User: The target is a DUF4166 domain-containing protein from Methylomicrobium.

Target sequence: MQWVLGAEWEALPLAIRSHYAISDPEESTLVTGSMIIDYPDWLRPALKLLRLGKALVDLKGGPMTVEVKKWRGEDSSVLCWHRHVQADDGRRCVFPSRMVSRRAHELVEYVGMGFGIRLRVHVEEGRLVYRSNGHLLKLGAVTLPIPDSLLLGRAVISEEALSDDSFLLRFEIVHPLWGRTYSYGGVFKITR

Starting nanobody, numbered sequentially: QVQLQESGGGLVQPGGSLRLSCAASGRISSINIMSWFRQAPGKEREFVATAFSSGGPTFYADSVQGRFTVSRDNAKNTVYLQMNSLKPEDTAVYYCAILILDRGGTLSRYWGQGTQVTVSS

Here is the predicted structure of the unmutated complex.
């Protein structure tokens, strides 16, 4: 993350910078929190199909108990994510992914079966903001670009510090024809 | 359209107790998250505790774990913070915040005005 943000890295508040600052291959960070997930019910079949590829969490409502672990992958360009989401009724989703740095302000998050989301990342008004810039599907040596409008729409993810060890997460996907197709957000604490 | 009103602050001796309240009014989604924050003079605002509208898990900052308890009255959209074994370092303005789902499904956050808590002998 530091390499991708460059000079903007120093503008991150402590709570946000600290859970992305992984310098040692043996080091990991842990954040825990509670969140709400919402999406239109008519989209549920499409979200169930996306769960087969381990893309989005298809739980709805709240409160959800969430744990997010991050660690360095095979080199400094790879950040591994493991998200565990549990609803009050005991239903659970695990959402593993790999975030690969491509160039300044550009990442790809791979979720499974070669499916990835291209992301632009900046620090805006002290917030860490990701914006989707298309999707892709990697099939062996071939990479197929997929416009966001053929899927759920354009995603915006933001992290805003609330204290030295807590932050607000907001995530929304908006389709040009269908409007908001997915959202979640909540409050998280760095627990390491 | 959401308004938060904190109450229950005041002056208390070290080792004492206070109970803060925060009532939310306006258009409040049935699923929401209410939180307590505090800000001491010359310091940045820090997280204290969080509670969900429907009895989900509660979270506490390490500095207050075991001393403070957050609870809710969902019928009144009110969150409480029971503060026990108060220390001088707990002196701060305590703020209430709520995270709700707006009409379009966007998560929006609102803040209260704050209530002063002073722990002094």

Structures and changes in binding alike are computed predictions, unconfirmed by measurement.

Where does the mutant with aspartate in place of the binder's Gly105, in CDR3, land relative to the start?

Advisor: Below it, as predicted. Aspartate adds charge and restricts a flexible backbone, but neither design docks reliably, so contacts cannot explain the drop.

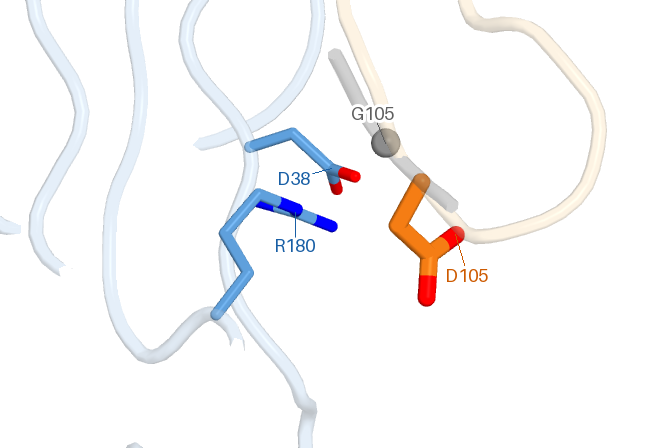
Aspartate in place of Gly105 with target Asp38 and Arg180; close-ups show old side chains gray, new ones orange and target residues blue. Each close-up shows one of several predicted models, with close polar atoms joined by dashes; a bond that most other predictions lack is treated as absent in the text.

User: How do glutamine in place of Phe59, in CDR2, and glutamate in place of Gly105 together affect the bound state?

Advisor: It is predicted to be destabilised. The binder's placement remains uncertain, and neither mutation can be singled out.

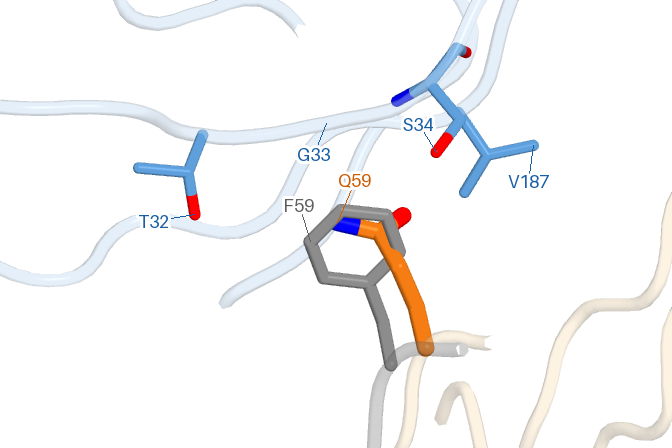
Glutamine in place of Phe59, with target Thr32, Gly33, Ser34 and Val187.

User: Briefly, how does lysine in place of CDR3's Arg109 change binding?

Advisor: It erodes predicted binding despite keeping the positive charge. There is still no dependable pose to show why.

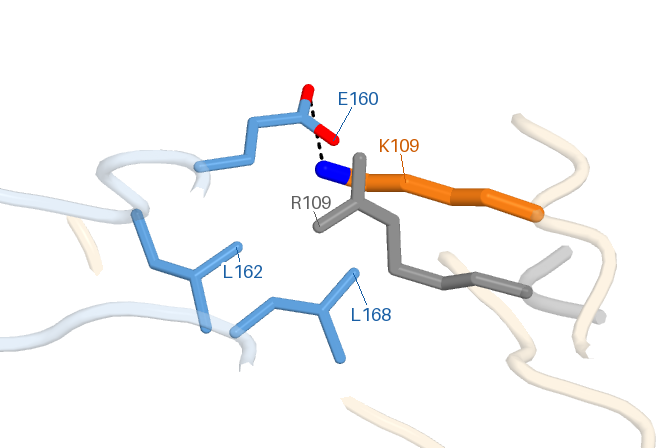
Lysine in place of Arg109, with target Glu160, Leu162 and Leu168.

User: What is your best estimate for tyrosine in place of Leu99 plus histidine in place of Thr106, both in CDR3?

Advisor: They weaken binding, by this estimate. Both add bulk, but the docking is too uncertain to reveal a cause. The start remains the running best.

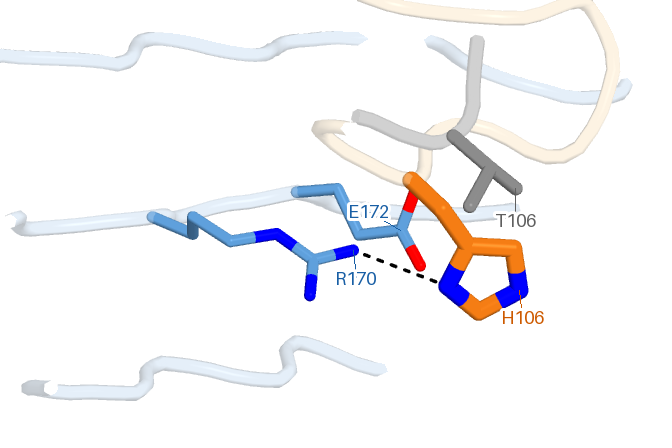
Histidine in place of Thr106, with target Arg170 and Glu172 and the old binder overlaid on the new pose.

User: Gain, loss or no change from aspartate in place of Ile31, in CDR1?

Advisor: A large predicted gain, making this the running best. A credible pose emerges, with Asp31 against the target's Ile36 and Gly61. No salt bridge appears there, so a shorter, polar side chain may simply help the loop settle.

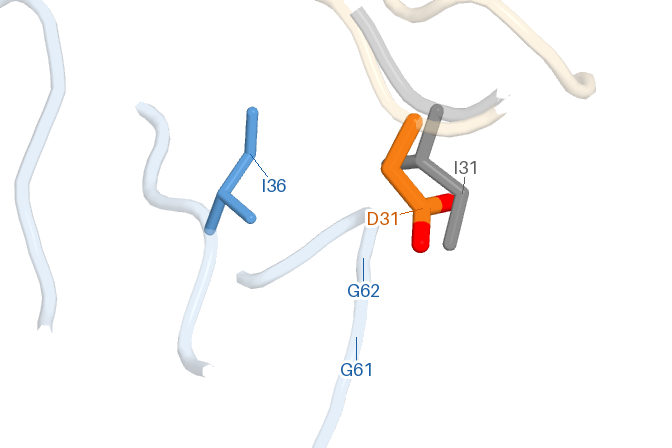
Aspartate in place of Ile31, with target Ile36, Gly61 and Gly62.

User: Where does aspartate in place of CDR2's Gly56 land relative to the running best?

Advisor: Far below it, in the prediction. Gly56 grazes the target's Pro63 and Asp88, and with aspartate the reliable pose is lost. Repulsion from Asp88 is a plausible cause.

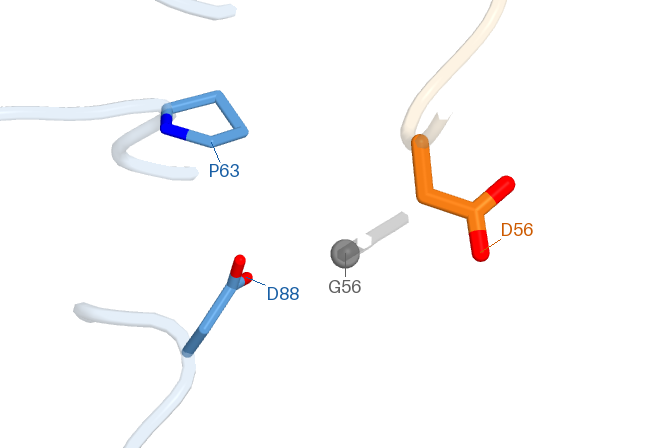
Aspartate in place of Gly56, with target Pro63 and Asp88.

User: How would you characterise the impact of phenylalanine in place of CDR3's Leu107 on the bound state?

Advisor: It is greatly stabilised in the model, and Phe107 is kept. Leucine rests on the target's Ile36, Tyr184 and Gly185, with a backbone hydrogen bond to Arg170. Phenylalanine retains all this and also lies against Arg170 and Ser183, while the binder's Leu99 reaches Gly185. The flat ring probably covers these strands better, with Gly185 leaving it room.

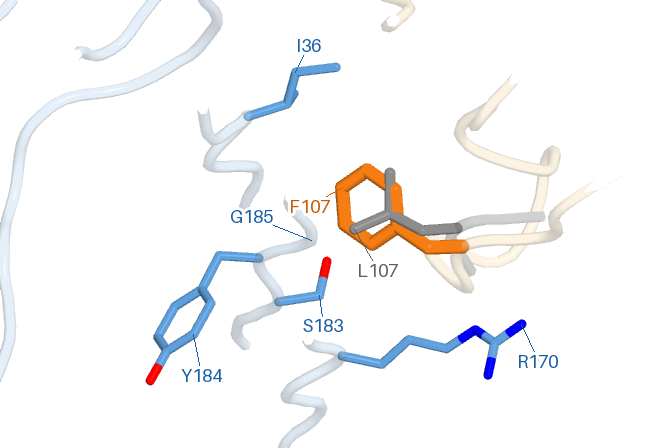
Phenylalanine in place of Leu107, with target Ile36, Arg170, Ser183, Tyr184 and Gly185.

User: How does valine in place of neighbouring Ser108 change binding?

Advisor: It leaves predicted binding about as is. Neither residue makes lasting contact with the target, so serine stays.

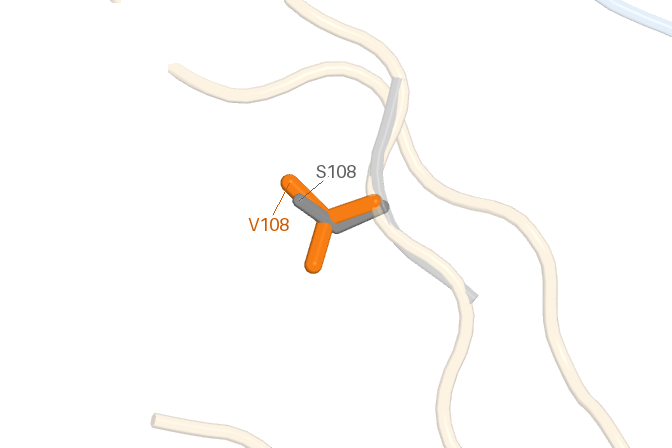
Valine in place of Ser108, with no target residue near enough to draw.

User: Would you estimate that glycine in place of CDR2's Phe52 strengthens, weakens or preserves binding?

Advisor: Strengthens, by this estimate, and Gly52 joins the running best. Phenylalanine sits against the target's Ser34, Met35 and Pro63, whereas glycine only brushes Pro63. However, the binder's Ile33 now meets Pro63, and its Pro57 meets Ser34 and Met64. Removing the ring seems to let its neighbours move in.

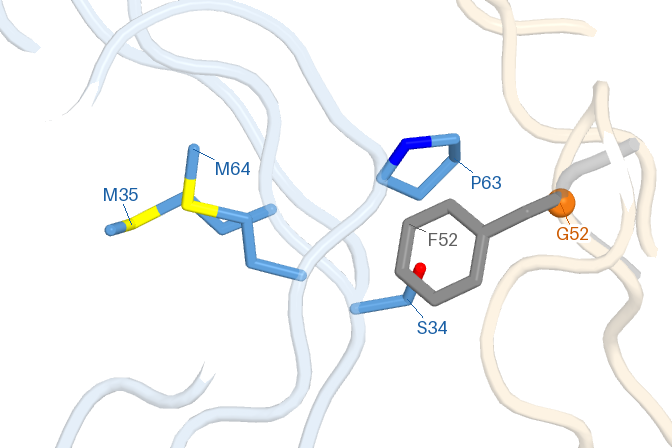
Glycine in place of Phe52, with target Ser34, Met35, Pro63 and Met64.

User: Gain, loss or no change from arginine in place of Thr106?

Advisor: Essentially no predicted change, so threonine stays. Its hydrogen bond to the target's Glu172 becomes a salt bridge, and another forms between the binder's Asp62 and the target's Lys189. The cost of shedding water from these charges may cancel their attraction.

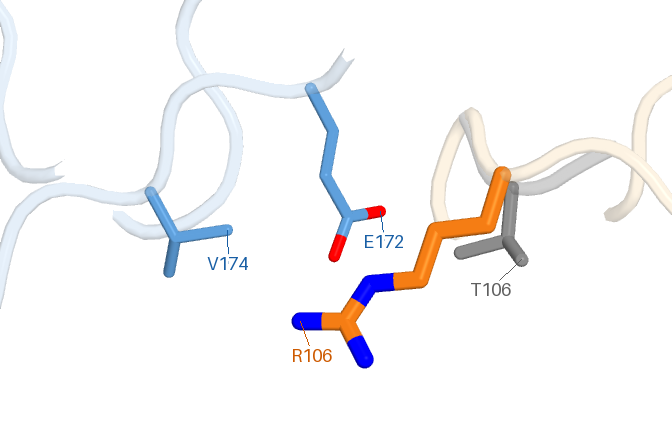
Arginine in place of Thr106, with target Glu172 and Val174.

User: Where does isoleucine in place of CDR3's Gly104 land?

Advisor: On par with the running best, as modelled, and it is not kept. A glancing contact with the target's Arg180 becomes a backbone hydrogen bond, but the hydrophobic side chain apparently contributes little.

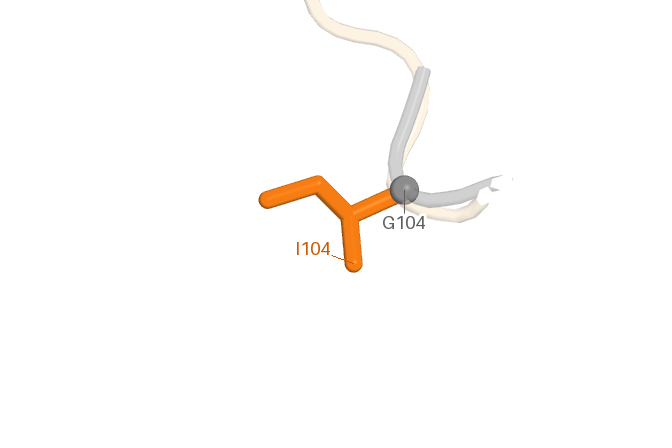
Isoleucine in place of Gly104, with no target residue near enough to draw.

User: What does leucine in place of Phe107 do to the bound state, now that Gly52 is present?

Advisor: It destabilises it, by prediction, so phenylalanine stays. Leucine touches the target's Arg170 and Gly185 but gives up Ile36, Ser183, Tyr184 and the backbone bond to Arg170. The binder's Leu99, Gly105 and Thr106 also lose interactions, though its Ile33 and Leu101 gain some. The ring appears to anchor much of CDR3.

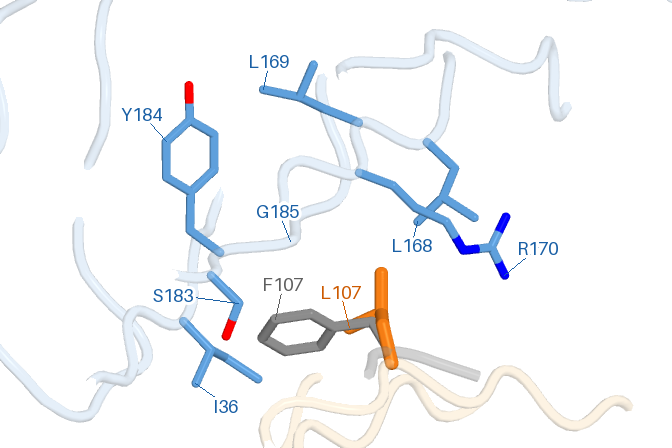
Leucine in place of Phe107, with target Ile36, Leu168, Arg170 and Ser183 to Gly185.

User: How does leucine in place of Gly56 change binding?

Advisor: Predicted binding stays much the same, and glycine remains. Where glycine skims the target's Pro63, leucine reaches Met64 and Asp88. The binder's Ile33 gains target Met35, but its Pro57 loses Ser34, Pro63 and Met64, which looks like an even trade. Tolerance of leucine suggests that aspartate's problem here is charge more than size.

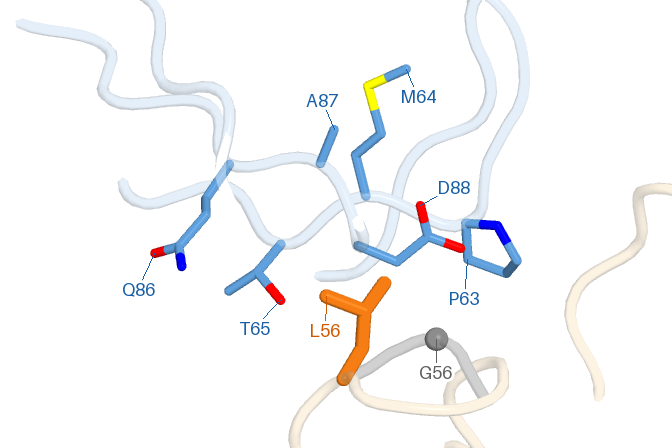
Leucine in place of Gly56, with target Pro63, Met64, Thr65 and Asp88 and the old binder overlaid on the new pose.

User: What is your estimate for arginine in place of Thr106 together with leucine in place of Arg109?

Advisor: They strengthen binding, by this estimate, and both are carried forward. Binder Arg106 and Asp62 again form salt bridges with target Glu172 and Lys189. Arg109 pairs with the target's Glu160 and touches Leu162 and Leu168, but sits near the like-charged Arg170. Leucine keeps only Leu168, and the binder's Phe37 loses target Ser163.

Since Arg106 alone changes little, Leu109 probably matters, perhaps by relieving repulsion from Arg170. It is never tried alone, so the gain may need both.

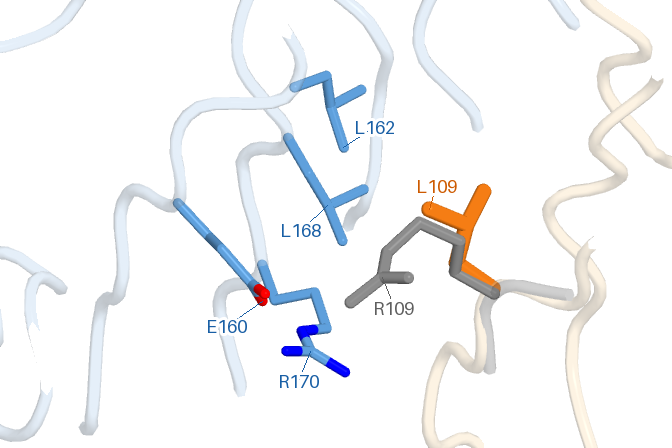
Leucine in place of Arg109, with target Glu160, Leu162, Leu168 and Arg170.

User: Gain, loss or no change from asparagine in place of CDR2's Pro57?

Advisor: No appreciable change is predicted, and proline stays. Asparagine keeps the target's Pro63 and Thr65 and hydrogen bonds to the Pro63 backbone, while the binder's Ser53 bonds to target Asp88. Losing proline's contacts with Ser34 and Met64 may offset that.

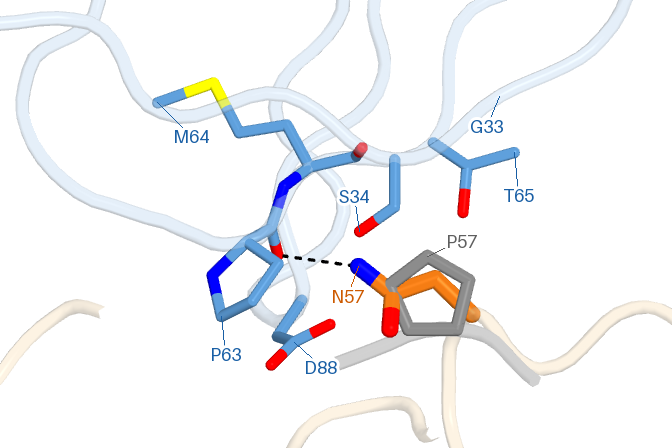
Asparagine in place of Pro57, with target Ser34, Pro63, Met64, Thr65 and Asp88.

User: Which design is best overall?

Advisor: The one combining Asp31, Gly52, Arg106, Phe107 and Leu109. It has a confidently modelled interface and is predicted to bind far better than the start.

Final sequence: QVQLQESGGGLVQPGGSLRLSCAASGRISSDNIMSWFRQAPGKEREFVATAGSSGGPTFYADSVQGRFTVSRDNAKNTVYLQMNSLKPEDTAVYYCAILILDRGGRFSLYWGQGTQVTVSS

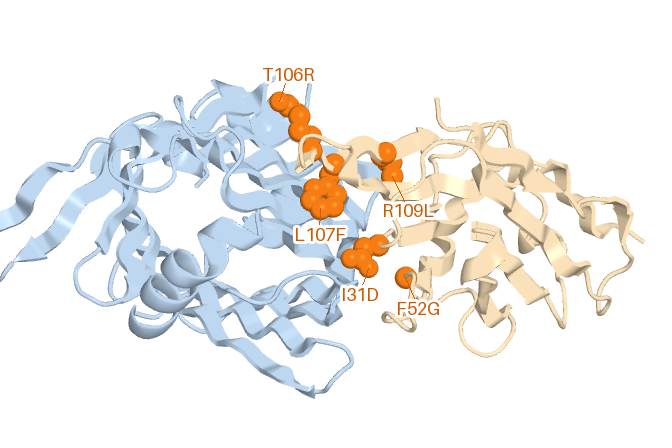
The final complex, with target pale blue, binder pale orange and side chains that differ from the start as orange spheres.

User: What does this target want from a binder?

Advisor: The predictions favor largely hydrophobic cover for its strands. In CDR3, that means an aromatic ring at 107 over target Ile36, Arg170 and Ser183 to Gly185, with leucines at 99 and 109 against target Leu168. They also favor aspartate over isoleucine at binder position 31, and glycine at 52, which seems to let the binder's Ile33 and Pro57 settle around target Ser34 and Pro63.

Binder Arg106 and Asp62 complement target Glu172 and Lys189, though these salt bridges bring no clear predicted gain by themselves. The binder's framework helps too, with Phe37 and Arg45 at target Leu162 and Phe47 at Ser166 and Lys189.

The predictions argue against a negative charge at binder position 56, shrinking Phe107 to leucine and, more tentatively, a positive charge at 109. Hydrophobic side chains at 104 and 108 offer little.